The starting design is a nanobody that sits against a bacterial molybdopterin synthase sulfur carrier subunit, using both its CDR loops and its framework. No experiment stands behind the structures or binding outcomes described here; all are computed predictions.

Target sequence: MPRVFIPPLLRTLTGGRDIIDVAGQTVAEILVELDRQFPGIQSRLVEGDRLKPGLSVGIGTKVAARGLSSKVGPDDEVHFLPAIGGG

Starting binder: EVQLVESGGGLVQPGGSLRLSCAASGFTFSDYNMYWVRQAPGKGLEWVSEIFDSGYSIKYPDSVKGRFTISRDNAKNTLYLQMNSLRPEDTAVYYCAKESDDPERLGDYYRGQGTLVTVSS

This is the structural model for those sequences.
């Protein structure tokens, strides 16, 4: 399963857990499943059909150019960072 | 208040090495993910490295992977960037960055004034 790294500010929603294994083949699917387990967390990361303004998703060593539509492999690490380089 | 003070920049030859430091204060350093970002002349900001609050997880973009090493010393409230095999395209102002402390604004970040790195023969 993909490993999702929970932003420190959101860890109160995950009971203090910093890494959650979550099923899904895209970032969008992973966030839906994460929210099912921890209600409210998706609304902190997503606005409408996109990541929140100024937020990027990283998959391993790459910032995912397709955002929520980005494909995620079964051993990938998913993390969130400020949108840097795009202004 | 959050303060980030970068140091260690300077002029180096291509292939050279340089170590940057960032002194952090005004927050609990060990609670936050930290970043290095850079801005080349006439360009936008570029992500250079990310280190998680515990120091356990470290991420680099492909452009610097294998050449740059981020580290942190939580006891000294200090973030480091070791830059090896420097290239002219690494010329930039390098900023230490701290993620937002507001869960409503997770995309925001703080940065210092930066330290200039010039890679030139």
């Amino acid at each position: 399963m993909p490993r999702v790294f929970i932003p420190p500010l959101l860890r109160t929603l995950t009971g203090g857990r910093d890494i959650i294994d979550v099923a899904g083949q895209t970032v969008a699917e992973i966030l839906v499943e994460l929210d099912r387990q921890f209600p409210g967390i998706q609304s902190r990361l997503v606005e409408g059909d996109r990541l929140k303004p100024g937020l990027s998703v990283g998959i391993g060593t790459k910032v995912a150019a397709r955002g929520l539509s980005s494909k995620v492999g079964p051993d990938d690490e998913v993390h969130f960072l400020p949108a840097i380089g795009g202004g | 208040e959050v303060q980030l003070v970068e140091s260690g920049g300077g002029l180096v030859q291509p292939g050279g090495s340089l170590r940057l430091s960032c002194a952090a204060s005004g927050f609990t350093f060990s609670d936050y993910n930290m970043y290095w970002v850079r801005q080349a002349p006439g360009k936008g900001l570029e992500w250079v490295s990310e280190i998680f609050d515990s120091g356990y997880s470290i991420k680099y973009p492909d452009s610097v992977k294998g050449r740059f090493t981020i580290s942190r010393d939580n006891a000294k409230n200090t973030l480091y960037l070791q830059m090896n095999s420097l290239r002219p395209e690494d010329t930039a102002v390098y900023y230490c960055a701290k993620e937002s402390d507001d869960p409503e604004r997770l995309g925001d970040y703080y940065r210092g004034q930066g330290t200039l790195v010039t890679v030139s023969s």

Numbering runs sequentially along each chain, without an antibody scheme. In the binder's CDR2, Phe52 rests on target Phe5, while Asp53 and Lys59 form salt bridges with target Arg11 and Glu77, respectively. Binder Tyr35, Trp47 and Tyr109 cover the patch around target Leu81 and Pro82, and Leu106 in CDR3 meets the target's helical Leu9 and Leu10.

Each variant mutates the baseline, the best binder so far. Residues belong to the binder unless marked as the target's.

## Variant 1

Problem: True or false: Leu106Phe + Gly107Ser would cost the binder some binding.

Solution: True, predicted binding falls. Leu106 lies against target Leu9 and Leu10, and Gly107 grazes the target around Gly54. The variant cannot be placed reliably, perhaps because larger side chains crowd this part of CDR3.

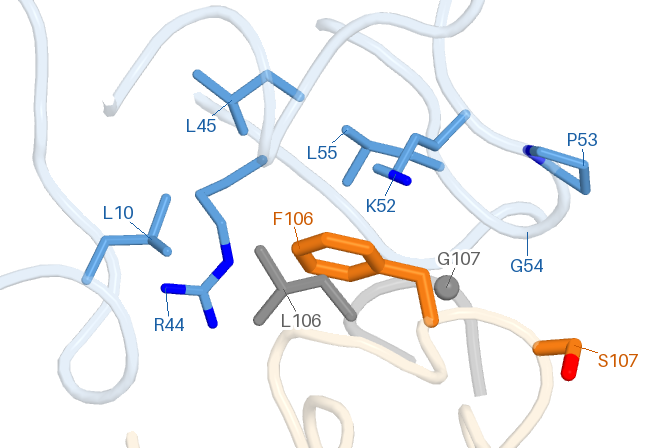
Leu106Phe + Gly107Ser, with old side chains gray, new ones orange, and target residues including Leu10, Arg44 and Leu55 blue. These views use one predicted model apiece and draw its polar contacts as dashes; the text goes by what most predictions agree on, which may be fewer bonds.

## Variant 2

Problem: What does Glu50Tyr + Lys59Leu + Tyr109Leu do to affinity?

Solution: It raises predicted affinity and becomes the baseline. Tyr50 keeps the hydrogen bond to target His79 and adds packing against target His79 and Leu81. Leu59 gives up the salt bridge but still touches target His79, while Leu109 stays on target Pro82 and Ile84. Nonpolar cover may suit this strand, though no single mutation can take the credit.

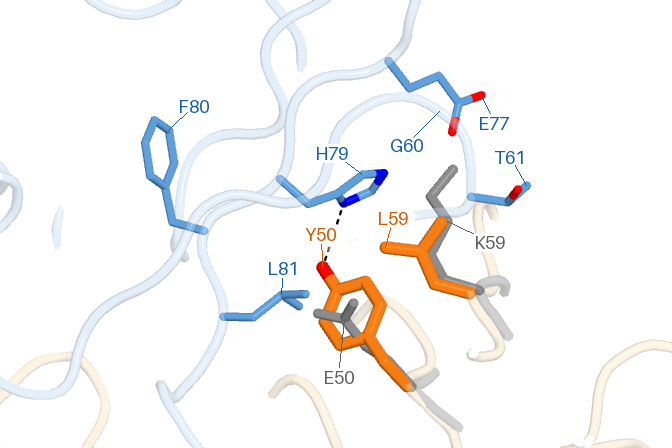
Glu50Tyr + Lys59Leu beside target Glu77, His79 and Leu81.

## Variant 3

Problem: Does Tyr35Val + Ser57Leu hurt or help binding?

Solution: It is predicted to hurt. The short Val35 hardly reaches target Pro82, where tyrosine packs. Leu57 touches target His79 but lacks serine's hydroxyl, and the hydrogen bonds to target Glu77 and His79 disappear. Tyr50 also loses its hold on that histidine.

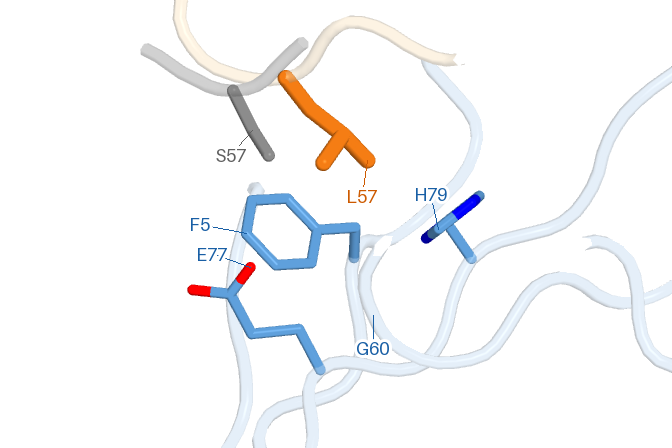
Ser57Leu beside target Phe5, Glu77 and His79.

## Variant 4

Problem: Does Tyr56Asp + Ser57Asn + Asp101Leu improve complementarity?

Solution: No, modelled binding worsens, and no dependable complex emerges. In the baseline, Tyr56 hydrogen-bonds to target Arg3 and lies against target Phe5 and Ile19, packing that a small, charged aspartate probably cannot replace. Ser57's hydrogen bonds are also at stake, whereas Asp101 only brushes target Leu9.

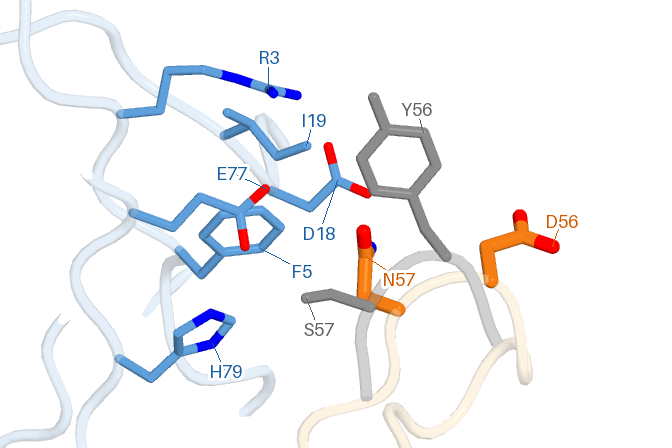
Tyr56Asp + Ser57Asn near target Arg3, Phe5, Ile19 and Glu77.

## Variant 5

Problem: Would Tyr50Leu + Ser57Trp + Asp102Val disrupt binding?

Solution: Yes, predicted binding suffers, and the binder's placement becomes uncertain. Leucine cannot reproduce Tyr50's hydrogen bond to target His79, and tryptophan may be too bulky for Ser57's spot beside target Phe5. Asp102 has only marginal contact to lose, with target Leu9.

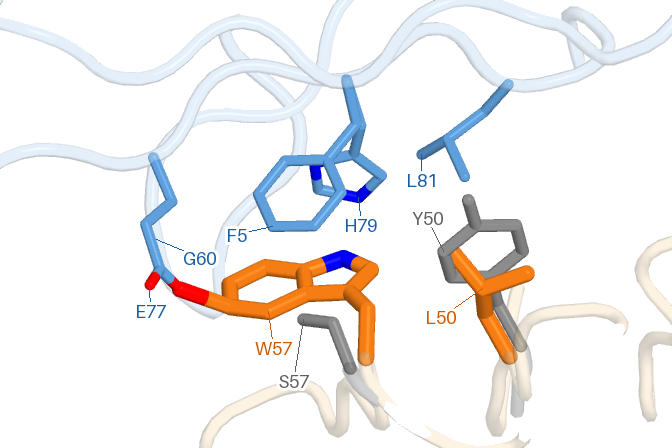
Tyr50Leu + Ser57Trp near target Phe5, His79 and Leu81.

## Variant 6

Problem: Is Ser57Pro + Gly107Leu positive, negative or null for affinity?

Solution: Negative, by prediction, with no trustworthy structure to inspect. Proline removes the hydroxyl near target Glu77 and His79 and constrains the backbone. Leucine adds bulk where Gly107 skims target Gly54, Leu55 and Pro82. Either could be responsible.

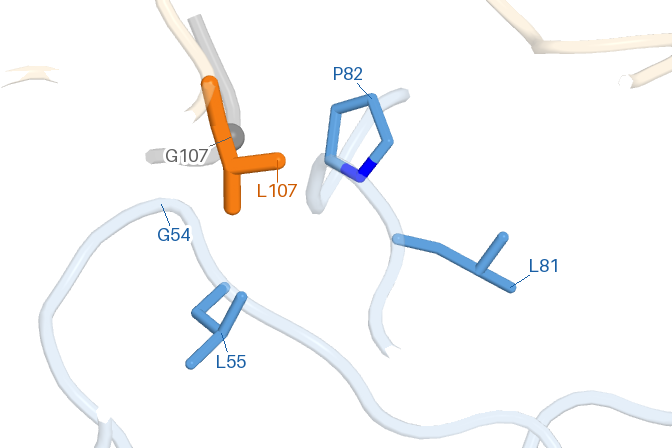
Gly107Leu near target Gly54, Leu55 and Pro82.

## Variant 7

Problem: True or false: Phe52Val + Ser57Leu would weaken binding.

Solution: True, binding is expected to drop, and the variant finds no clear seat. Valine probably falls short of target Phe5 and Asp18, which Phe52 reaches, while leucine again removes Ser57's hydrogen-bonding side chain.

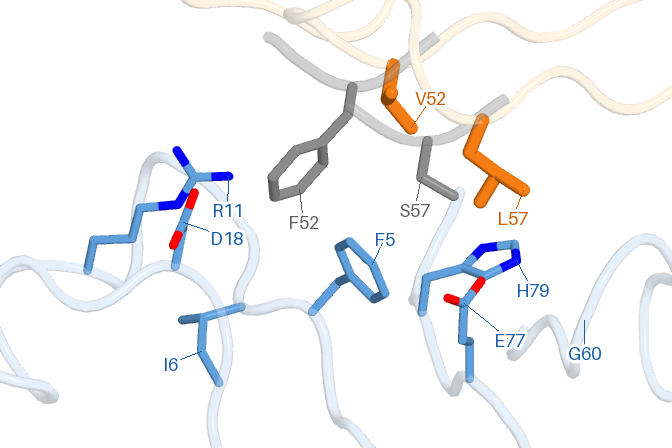
Phe52Val + Ser57Leu near target Phe5, Asp18, Glu77 and His79.

## Variant 8

Problem: What does Phe52Met + Glu99Trp + Leu109Glu do to affinity?

Solution: It lowers computed affinity and leaves the new contacts unresolved. Glu109 brings a charge to where leucine meets the nonpolar target Pro82 and Ile84, a plausible penalty. Trp99 may crowd target Pro8, which Glu99 already touches. The effect of replacing Phe52 beside target Phe5 cannot be separated from these.

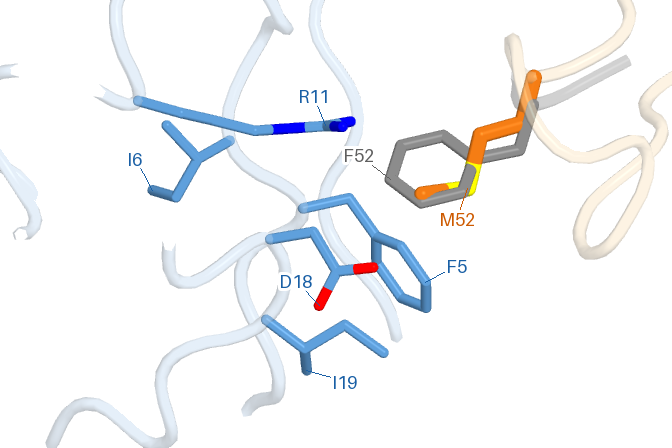
Phe52Met near target Phe5, Arg11 and Asp18.

## Variant 9

Problem: Does Tyr50Glu + Phe52Met hurt or help binding?

Solution: It is predicted to help, and both mutations enter the baseline. Met52 keeps contact with target Phe5 and trades target Asp18 for His79, while Glu50 only skims the strand that tyrosine covers. Trp47 gains target Pro82 and Ile84, and Tyr56 gains a hydrogen bond to target Glu77, so a shift in seating may outweigh the lost tyrosine contacts.

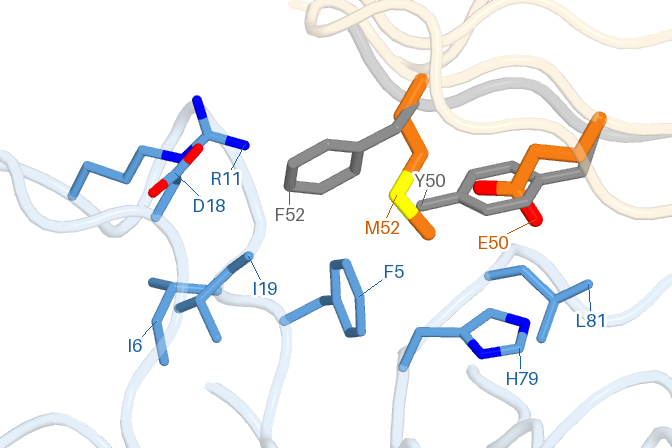
Tyr50Glu + Phe52Met near target Phe5, Asp18, His79 and Leu81.

## Variant 10

Problem: Does Tyr56Arg + Leu106Phe improve the fit?

Solution: No, predicted binding is far worse, with no convincing arrangement of the partners. Arginine replaces a tyrosine that both packs against target Phe5 and hydrogen-bonds to target Glu77. A rigid phenylalanine may also fit target Leu9 and Leu10 less well than Leu106 does.

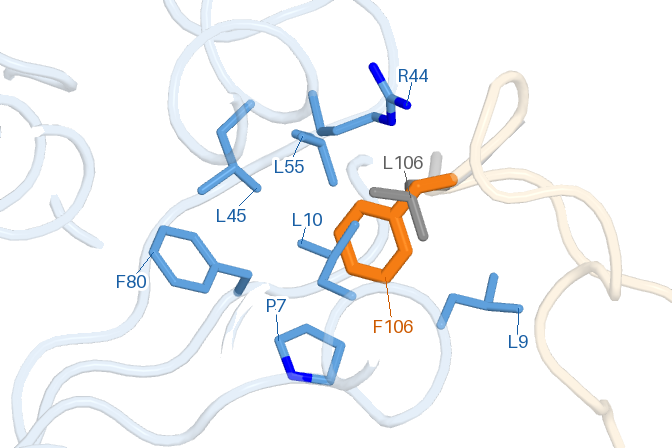
Leu106Phe among target Leu9, Leu10, Leu45 and Leu55.

## Variant 11

Problem: Would Ser100Gly + Glu104Asp disrupt binding?

Solution: No, it enhances modelled binding and becomes the baseline. Glu104 has no consistent partner at this stage, whereas the shorter Asp104 forms a salt bridge with target Arg44. Position 100 hardly meets target Leu9 either way, but glycine's flexibility might help CDR3 settle.

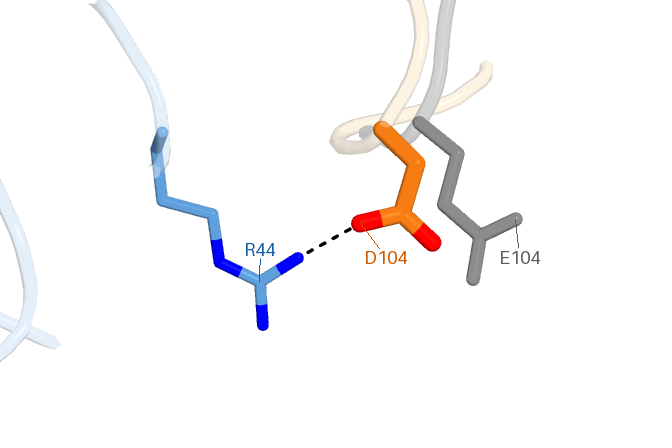
Glu104Asp beside target Arg44.

## Variant 12

Problem: Is Asp31Val + Glu50Asn + Leu59Asn positive, negative or null for affinity?

Solution: Strongly negative, by prediction. Before and after, position 31 only grazes target Pro8, position 50 target His79, and position 59 target Thr61. These contacts do not explain so large a loss.

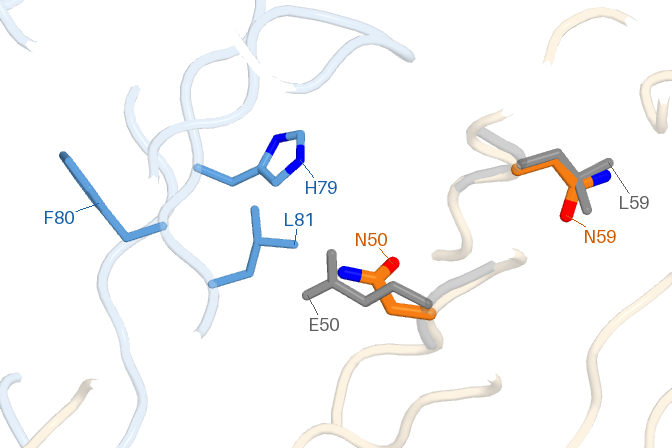
Glu50Asn + Leu59Asn near target His79, Phe80 and Leu81.

## Variant 13

Problem: True or false: Leu59Lys + Glu99Asp would cost some binding.

Solution: True, predicted binding declines. Leu59 merely brushes target Thr61, whereas Lys59 regains the salt bridge with target Glu77 and lies along target Phe5 and His79. Position 99 stays peripheral. However, Met52 and Tyr56 lose target Phe5, and Trp47 loses target Pro82, suggesting that the new contacts displace more useful packing.

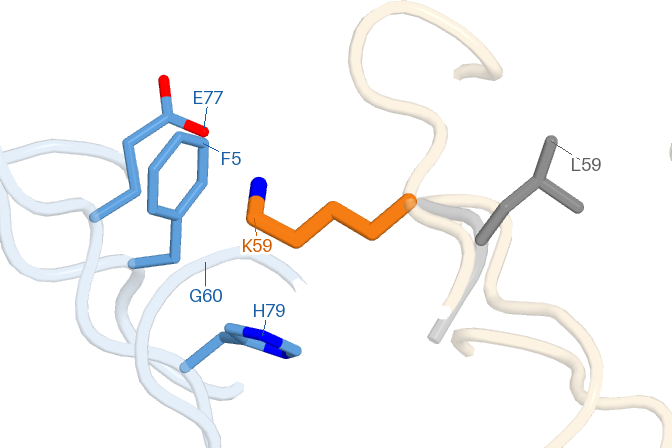
Leu59Lys near target Phe5, Glu77 and His79, with the old binder laid onto the new pose.

## Variant 14

Problem: What does Asp31Glu + Leu59Val do to affinity?

Solution: It sharply lowers computed affinity. Both changes are chemically conservative, and the faint contacts with target Pro8 and Thr61 persist, so the interface offers no evident cause.

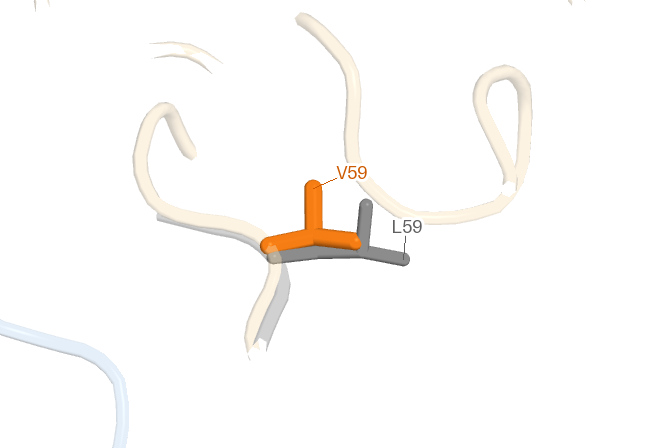
Leu59Val, with no target residue close enough to be drawn.

## Variant 15

Problem: Does Glu50His + Asp53Lys hurt or help binding?

Solution: It is predicted to hurt badly, and the binder has no reliable position. Asp53 pairs with target Arg11, so lysine probably turns attraction into repulsion. Glu50 sits only lightly against target His79 through Leu81, though its replacement may contribute.

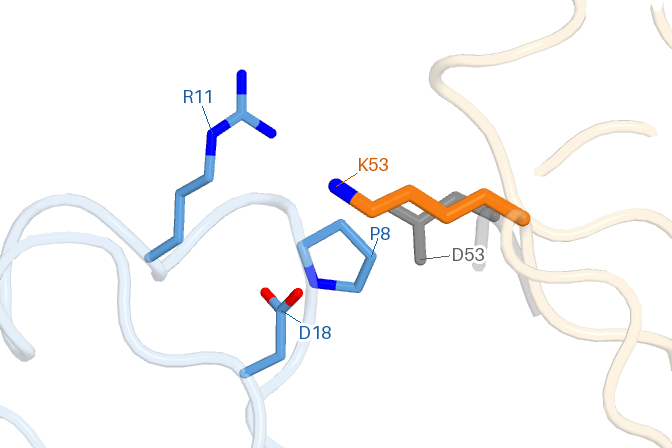
Asp53Lys near target Pro8, Arg11 and Asp18.

## Variant 16

Problem: Does Asp108Trp + Leu109Arg improve complementarity?

Solution: No, modelled binding is much worse. Trp108 covers target Pro82 and Ile84, where aspartate makes little contact, but Arg109 loses leucine's hold on that proline and finds no stable partner. Lys65 also leaves target Thr61. Charge at position 109 may be a poor match for this nonpolar patch.

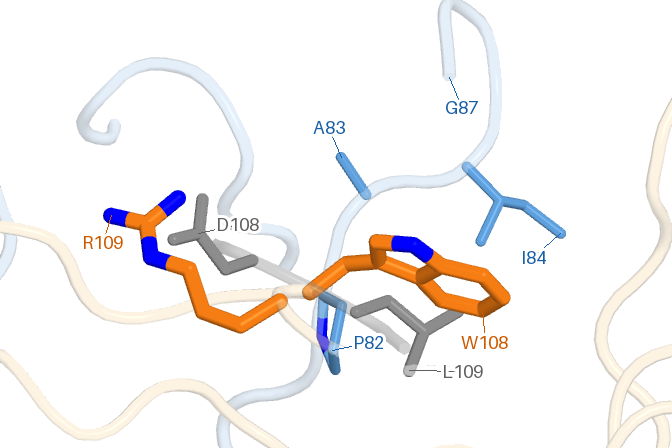
Asp108Trp + Leu109Arg near target Pro82, Ala83 and Ile84.

## Variant 17

Problem: Would Met52Phe + Asp104Glu disrupt binding?

Solution: No, predicted binding improves, and both reversions join the baseline. Phe52 touches target Phe5 and His79 just as methionine does, and its ring may fit these aromatic neighbours better in the present seating. Glu104 only grazes target Arg44 and Lys52, so Asp104's salt bridge appears dispensable.

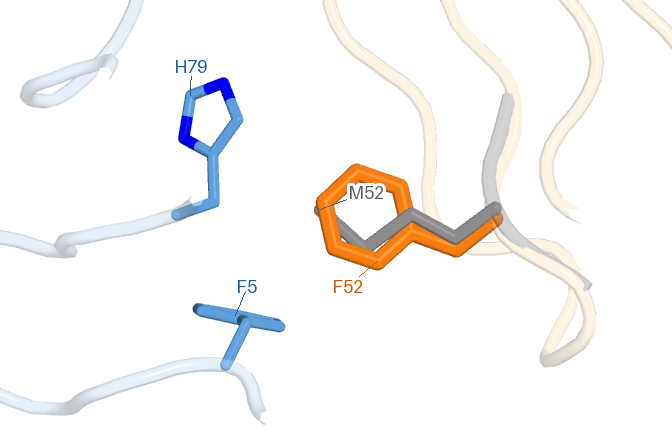
Met52Phe beside target Phe5 and His79.

## Variant 18

Problem: Is Ile58Gln + Leu106Trp positive, negative or null for affinity?

Solution: The prediction is strongly negative. Trp106 reaches well beyond leucine's contacts, to target residues including Leu45, Leu55 and Phe80, and hydrogen-bonds to the backbone of target Arg44. Yet Gln58 loses isoleucine's packing against target Thr61 and His79, Tyr35 leaves target Leu81, and Trp47 leaves target Pro82 and Ile84. The large ring may gain its contacts by levering other parts of the binder away.

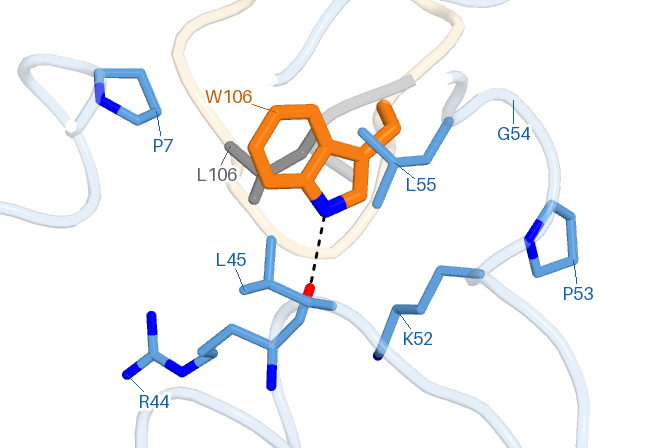
Leu106Trp among target Pro7, Arg44, Leu45 and Leu55.

## What the predictions favor

The best design is variant 17: EVQLVESGGGLVQPGGSLRLSCAASGFTFSDYNMYWVRQAPGKGLEWVSEIFDSGYSILYPDSVKGRFTISRDNAKNTLYLQMNSLRPEDTAVYYCAKEGDDPERLGDLYRGQGTLVTVSS

After the reversions, it differs from the start only by Lys59Leu + Ser100Gly + Tyr109Leu, yet it is predicted to bind far better.

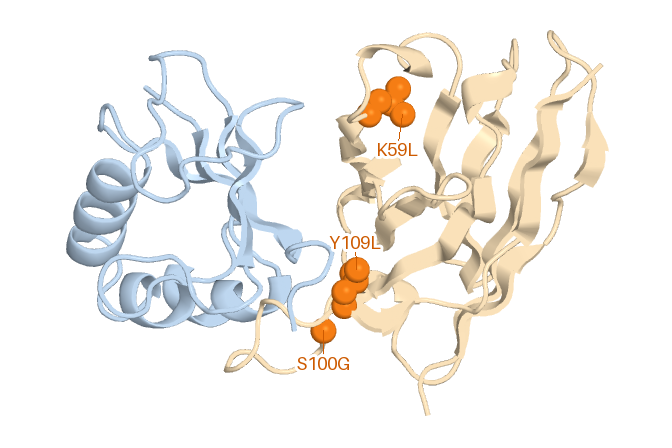
The final complex, with the target pale blue, the binder pale orange and side chains that differ from the start as orange spheres.

Every variant combines mutations, so preferences at single positions are inferences. The predictions favor aromatic and aliphatic cover for the target's strands: Phe52 and Tyr56 on target Phe5, Ile58 and Tyr60 around target Thr61 and His79, and Tyr35, Trp47 and Leu109 around target Pro82. Along the target's Pro8 to Leu10 helix, they favor the moderately sized Asn33, Pro103 and Leu106. Polar pairs complete the interface, with Asp53 meeting target Arg11, Asp62 meeting target Lys62, and Tyr56 bonding to target Glu77.

The predictions also favor keeping Ser57 and Gly107 small, and retaining Asp31, Leu59 and Gly100 despite their scant contact. They disfavor variants with an aromatic ring at 106, a charge at 109 or a positive charge at 53, and those that gain a salt bridge or a larger local contact at the expense of packing on target Phe5, Leu81 and Pro82.